Mutational analysis of a nanobody designed against a Cetobacterium protein

A strand-borne lysine, its charged tip set beside a patch of phenylalanines, distinguished the site studied here. The target was a dinitrogenase iron-molybdenum cofactor biosynthesis domain-containing protein from Cetobacterium, and the binder was a 122-residue nanobody. Every structure and binding outcome below came from computation rather than experiment.

Target sequence: MKIAIVADNNKVSQHFGKAPGFFVYDGTNKTYYESIGHGAIPKQLKELGIDFVACGGIGEGAMNNLKEMNIKAFTGLEGFCDDIANGFFKQILVTGNSGCNSHDHSHHSHHSCNCKCGK

Starting nanobody sequence: QVQLQESGGGLVQAGGSLRLSCAASGTLSSIEIAGWYRQAPGKEREFVATIFDDDTLKYADSVKGRFTISRDNAKNTVYLQMNSLKPEDTAVYYCAVRDSSSRRPFFTFDYWGQGTQVTVSS

Modelled complex:
């Protein structure tokens, strides 16, 4: 299963439709994708086979698009994308990994694609 | 405050079916997230299925097409229909619930059941 987190730098974006891009976490890897335009992110997520998306804020239109695509949106989130992803994999999928973070000594570092930094 | 009670486990032959129930008692506001998890002896607990407050359903690849999660909001009860059971499905099955009013960190479940044994003989 894959979760995307719409990002403003390394923090979850408070504006889904205006986010410059998003991170995708698959439990092994972390990959960054740029938005290809305002309102384009739901279609990009669908084409990437994304199961879940996290954001701070999202408009009703984008929420409806995600639901039609069978993508579960988590809203009202704040903080670093890696912390949110680690929480998701640890609590919902019951794994120790979010992907792409094999060699970091800090869970706030997002230069890594790692599932070995789990608890 | 809230207690989860699983039922419906047991011994079944491969290819058989079981229906698990997870009834919540107490002062649950509503189910934001509910899930089924399983743990076989000597293995880590693993994800089986989740249902969300908008009725989005997600399944582990190993059970997709064989298992169905559902809920009855009036009874605060979560179900797992398990069809075409395999010996690999042998485990203790746990239900978990996150209350819609939860103040716990990201995706943390508020309540866990004690588990019900499912044994699939070949």

Numbering ran sequentially along each chain, without an antibody scheme. In the starting model, the binder's CDR2 loop surrounded that lysine, target Lys72, with Asp53, Asp54 and Thr56, while binder Phe52 and Lys58 lay nearby. In CDR3, binder Phe107 rested among target Phe74, Ile84, Gly87, Phe88, Gln91 and Ile92. Binder Ile33, Tyr37 and Phe109 also met target Ile92, and framework Phe47 covered target Met1 and Leu93. Each candidate carried mutations in the binder and was compared with the parent sequence, meaning the best design at that point.

Per the model, p.Asp54Tyr probably lowered affinity for the target sharply. The CDR2 aspartate had lain against target Lys72 and formed a salt bridge with it, whereas the candidate could not be placed reliably. Losing the negative charge, adding a bulky ring, or both may have been responsible.

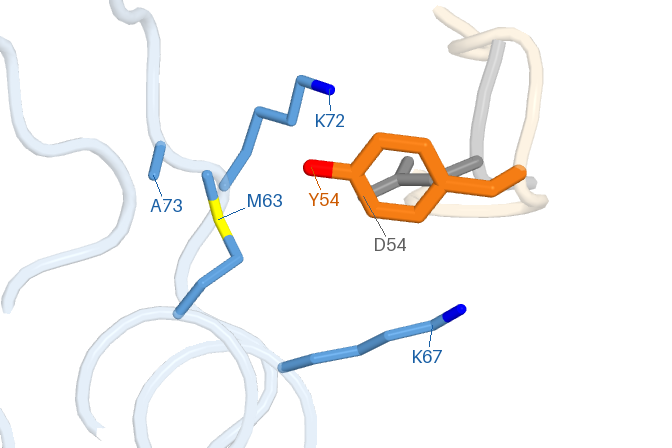
Mutation p.Asp54Tyr overlaid on the parent pose near target Lys67 and Lys72, with the old side chain gray, the new one orange and target residues blue. In every panel, a dashed line is a polar contact in that particular model; the text follows the consensus of the predictions, so the two can differ.

The mutation p.Phe109Leu was made in CDR3, and predicted binding was essentially unchanged. Phenylalanine had rested on target Ile92, while leucine only grazed Gln91 and Ile92. The ring therefore seemed dispensable, perhaps because other binder residues also covered Ile92. The parent sequence was retained.

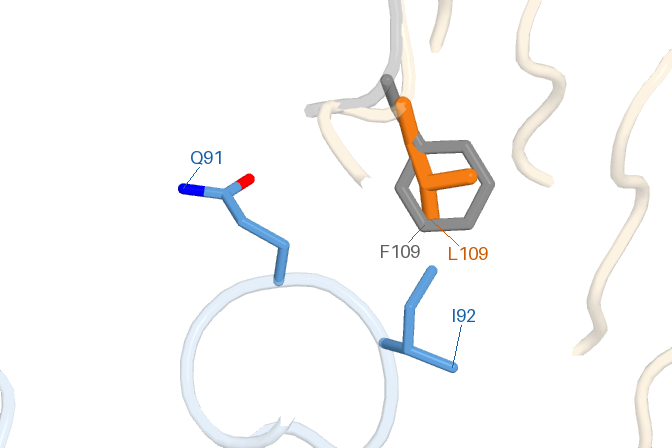
Mutation p.Phe109Leu beside target Gln91 and Ile92.

For p.Phe52Met/p.Asp53Tyr/p.Asp54Glu, modelled affinity was severely compromised. Binder Phe52 had fitted against target Phe52, Lys72 and Phe74, and both aspartates had paired with Lys72. No dependable complex emerged once a ring was removed, a charge lost and another charge extended, and the effects could not be separated.

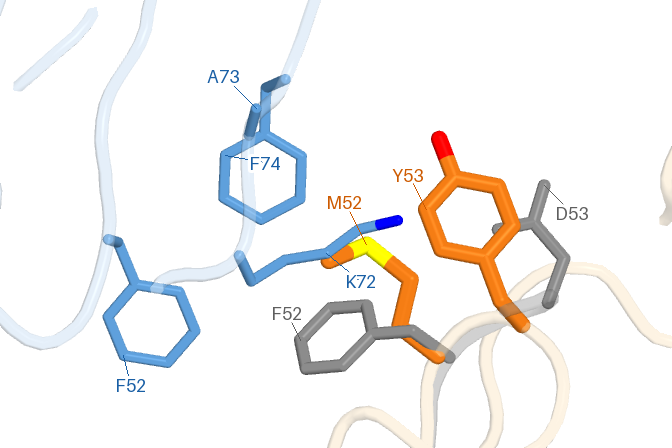
Mutations p.Phe52Met and p.Asp53Tyr overlaid on the parent pose near target Phe52, Lys72 and Phe74.

According to the model, p.Lys58Gln probably weakened binding. The lysine had formed a salt bridge with target Asp51 and hydrogen bonds to the backbone of Asp51 and Asn70. Glutamine kept only the packing against target Met1 and Phe52, and binder Arg45 lost contact with target Val94. The shorter, neutral amide apparently could not stand in for the charged amine.

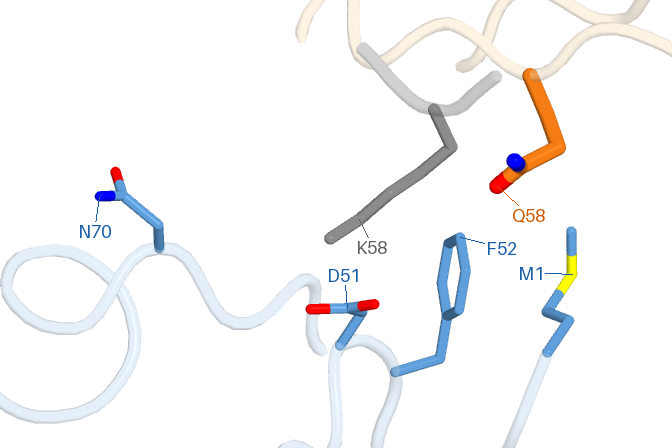
Mutation p.Lys58Gln among target Met1, Asp51, Phe52 and Asn70.

Another candidate carried p.Phe52Leu, and the predicted outcome was a steep decline. The parent's ring had contacted target Phe52, Phe74 and Lys72, but leucine gave no trustworthy pose. Because leucine is also nonpolar, hydrophobicity alone seemed insufficient here.

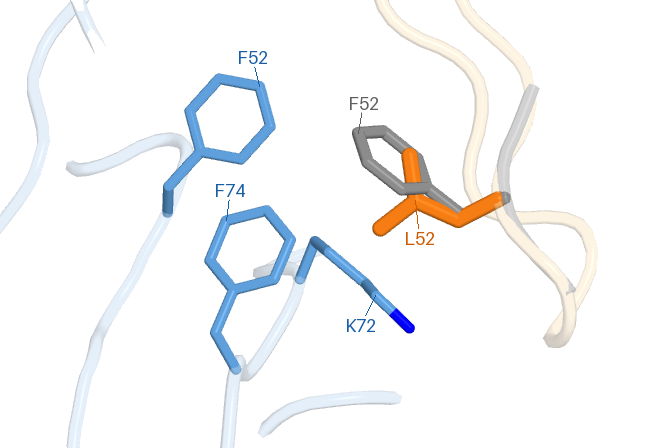
Mutation p.Phe52Leu overlaid on the parent pose beside target Phe52, Lys72 and Phe74.

Expected affinity for p.Phe52Val was greatly reduced. The model could not settle on a bound arrangement, so no new contacts could be assigned. Valine was plausibly too short to span the target residues that the ring had reached.

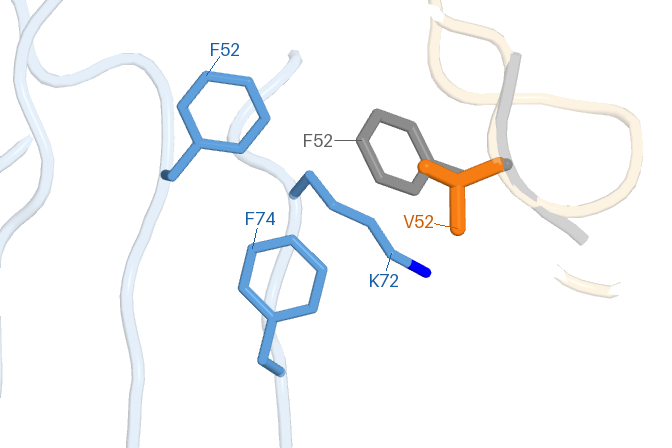
Mutation p.Phe52Val overlaid on the parent pose beside target Phe52, Lys72 and Phe74.

Per the model, p.Phe52Ile probably lowered affinity by a wide margin. Isoleucine offered one more carbon than valine, yet its placement was also uncertain. The series suggested a need for a broad, flat ring, which can nestle against both other aromatic rings and the hydrocarbon stem of a lysine.

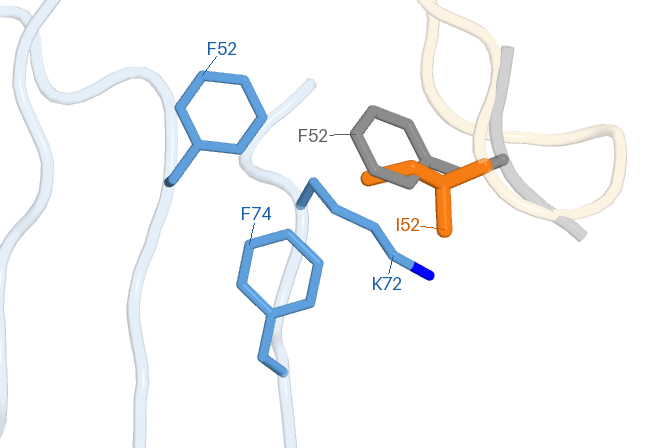
Mutation p.Phe52Ile overlaid on the parent pose beside target Phe52, Lys72 and Phe74.

The binder next received p.Phe52Asp, and computed binding fell heavily. Again no credible complex was obtained. Although aspartate could in principle pair with target Lys72, it removed the ring and would have put a charge, costly to strip of water, beside the target's phenylalanines.

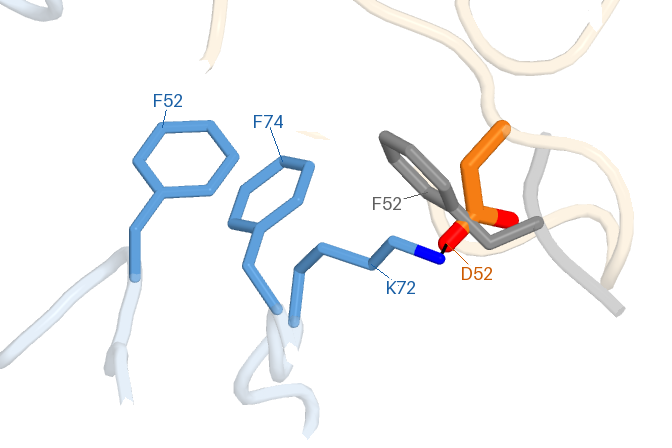
Mutation p.Phe52Asp with target Phe52, Lys72 and Phe74.

For p.Leu57Thr, predicted affinity was improved. This CDR2 leucine had made no consistent contact with the target, threonine merely brushed target Asn70, and binder Arg45 lost its contact with target Val94. The contacts did not explain the gain, although threonine's preference for extended backbones might have supported the local conformation. This candidate became the parent sequence.

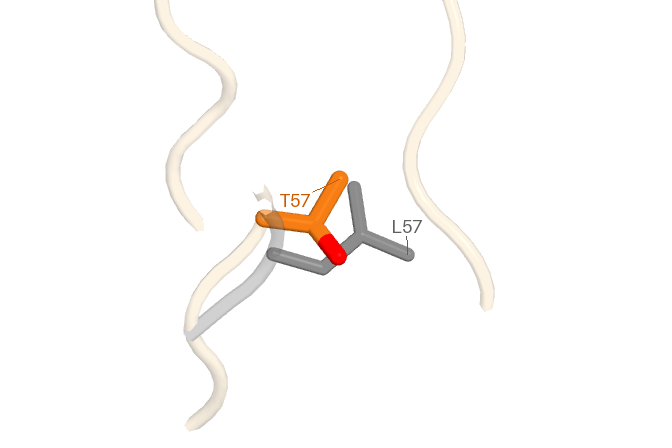
Mutation p.Leu57Thr, with no target residue near enough to be drawn.

The model indicated that p.Asp54Glu/p.Thr56Ser/p.Thr108Glu probably lowered affinity drastically. In the parent, binder Asp54 paired with target Lys72 and made a backbone hydrogen bond to Lys67, binder Thr56 leaned on Lys72, and binder Thr108 skimmed target Gln91. The candidate had no reliable pose. Both candidates containing p.Asp54Glu had now fared poorly, but neither isolated it.

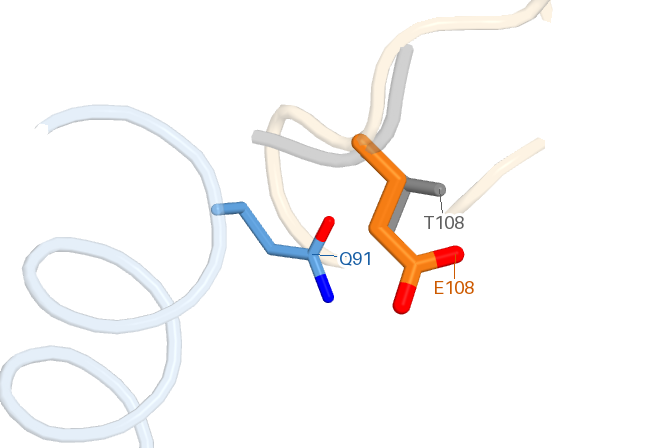
Mutation p.Thr108Glu overlaid on the parent pose near target Gln91.

With p.Phe52Ile/p.Lys58Met/p.Thr108Ile, the computed outcome was a large decline. Its binding mode was unresolved. The candidate lacked both the ring at binder position 52 and the lysine amine that could hydrogen-bond to target Asp51 and Asn70. Since p.Phe52Ile had been very damaging alone, little could be inferred about the other mutations.

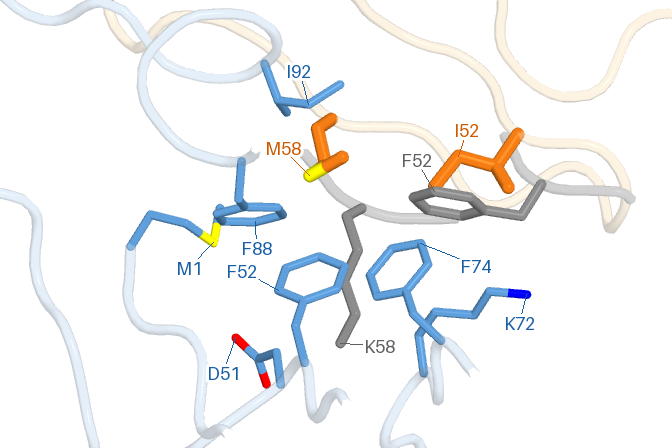
Mutations p.Lys58Met and p.Phe52Ile near target Met1, Asp51, Phe52, Lys72 and Phe74.

Modelled affinity for p.Lys58Asn was compromised. Asparagine lay against target Met1 and Phe52 but lost the hydrogen bonds to the Asp51 and Asn70 backbone. Binder Phe47 also lost target Met1, and binder Asp54 lost its bond to target Lys67. New contacts, from binder Tyr37 to the target Gln91 backbone and binder Phe106 to target Asp83, evidently did not compensate. Like glutamine, asparagine probably lacked the necessary reach and charge.

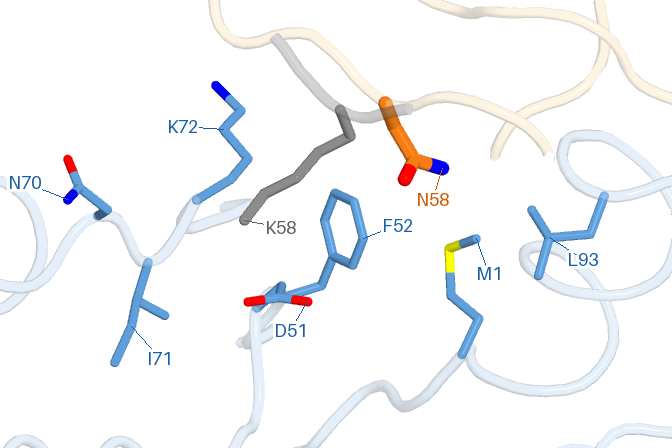
Mutation p.Lys58Asn among target Met1, Asp51, Phe52 and Asn70.

Per the model, p.Thr56Ile probably boosted affinity for the target. Threonine had contacted only target Lys72, whereas isoleucine also reached Lys67. The salt bridge between binder Lys58 and target Asp51, absent from the parent's model, returned. Lysines have long nonpolar stems, and the larger hydrophobic side chain likely covered them better. The mutation was carried forward alongside p.Leu57Thr.

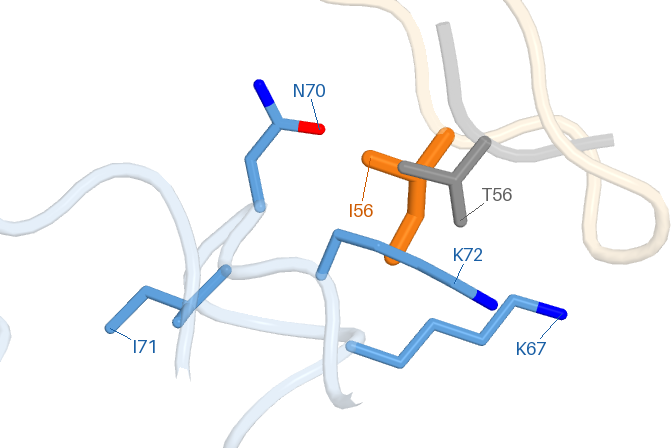
Mutation p.Thr56Ile with target Lys67, Asn70, Ile71 and Lys72.

The same position then received p.Ile56Glu, and predicted binding declined steeply. Glutamate touched target Lys72 but not Lys67, and the salt bridges from binder Asp53 to target Lys72 and binder Lys58 to target Asp51 disappeared. Despite the neighboring lysines, this position appeared to favor nonpolar packing; another acid may also have repelled the binder's nearby aspartates.

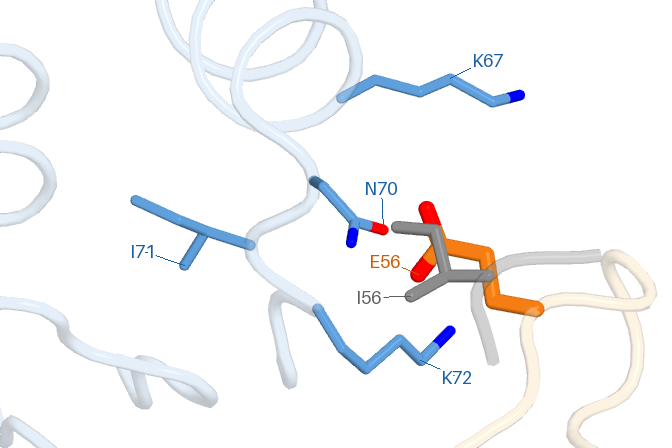
Mutation p.Ile56Glu with target Lys67, Asn70, Ile71 and Lys72.

For p.Thr108Val, expected affinity was essentially unaltered. Replacing the hydroxyl with a methyl group turned a glancing contact with target Gln91 into closer packing, but this CDR3 contact seemed to contribute little alone. The parent sequence was kept.

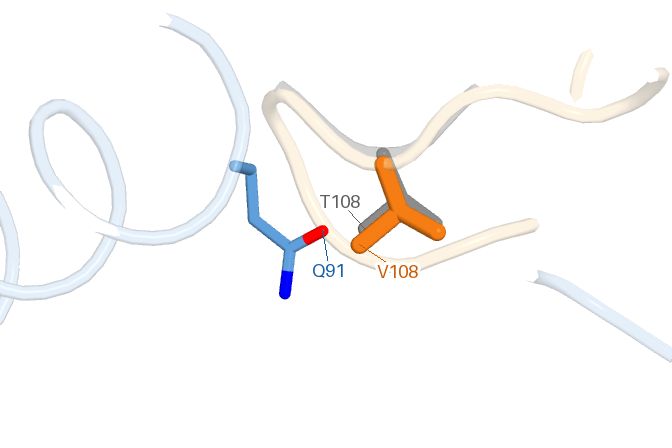
Mutation p.Thr108Val beside target Gln91, with the parent binder overlaid on the new pose.

In the model, p.Tyr59Asp/p.Phe106Pro/p.Thr108Val probably raised affinity. Binder position 59 only grazed target Met1 before and after, Pro106 kept the contact with target Leu77 but gave up Phe74, and Val108 rested on target Gln91. Proline may have stiffened CDR3, but the contacts offered no clear explanation. Since p.Thr108Val had been neutral alone, the gain presumably involved the other mutations or their combination. All three entered the parent sequence.

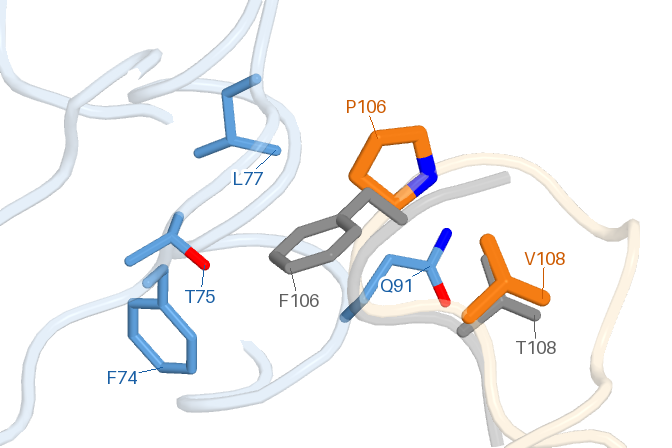
Mutations p.Phe106Pro and p.Thr108Val near target Phe74, Leu77 and Gln91.

The mutation p.Lys58Arg was introduced, and the computed outcome was a large decline. Arginine preserved the packing, the salt bridge with target Asp51 and the bond to the target Asn70 backbone, and added a bond to the Asp51 backbone. However, the binder shifted, and its Ile56 lost target Lys67. The bulkier guanidinium group may have fitted only by displacing the loop, suggesting that size mattered as well as charge.

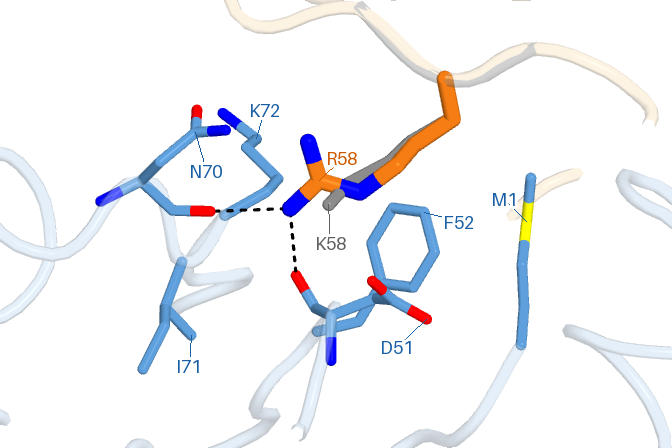
Mutation p.Lys58Arg among target Met1, Asp51, Phe52 and Asn70, with the parent binder overlaid on the new pose.

The best design overall was p.Thr56Ile/p.Leu57Thr/p.Tyr59Asp/p.Phe106Pro/p.Thr108Val. It was predicted to bind far better than the starting nanobody, with a confidently modelled interface.

Final nanobody sequence: QVQLQESGGGLVQAGGSLRLSCAASGTLSSIEIAGWYRQAPGKEREFVATIFDDDITKDADSVKGRFTISRDNAKNTVYLQMNSLKPEDTAVYYCAVRDSSSRRPPFVFDYWGQGTQVTVSS

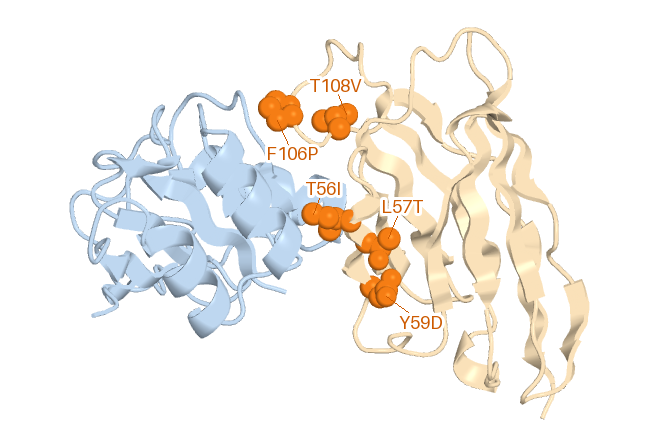
The final complex, with the target pale blue, the binder pale orange and side chains differing from the start shown as orange spheres.

Taken together, the predictions favored a closely fitted CDR2. They favored phenylalanine at binder position 52 against target Phe52, Lys72 and Phe74; aspartates at binder positions 53 and 54 paired with target Lys72, although position 53 was never varied alone; isoleucine at binder position 56 across target Lys67 and Lys72; and lysine at binder position 58 reaching target Asp51 and the Asn70 backbone. Threonine was preferred to leucine at position 57, for uncertain reasons.

Binder Ile33, Tyr37, Phe47 and Phe107 covered the hydrophobic surface around target Phe88, Ile92 and Leu93, but went untested. Binder positions 108 and 109 tolerated conservative changes, while Asp59 and Pro106 were supported only in combination. The predictions argued against aliphatic or acidic residues at binder position 52, tyrosine at 54, glutamate at 56, and either neutral amides or arginine at 58.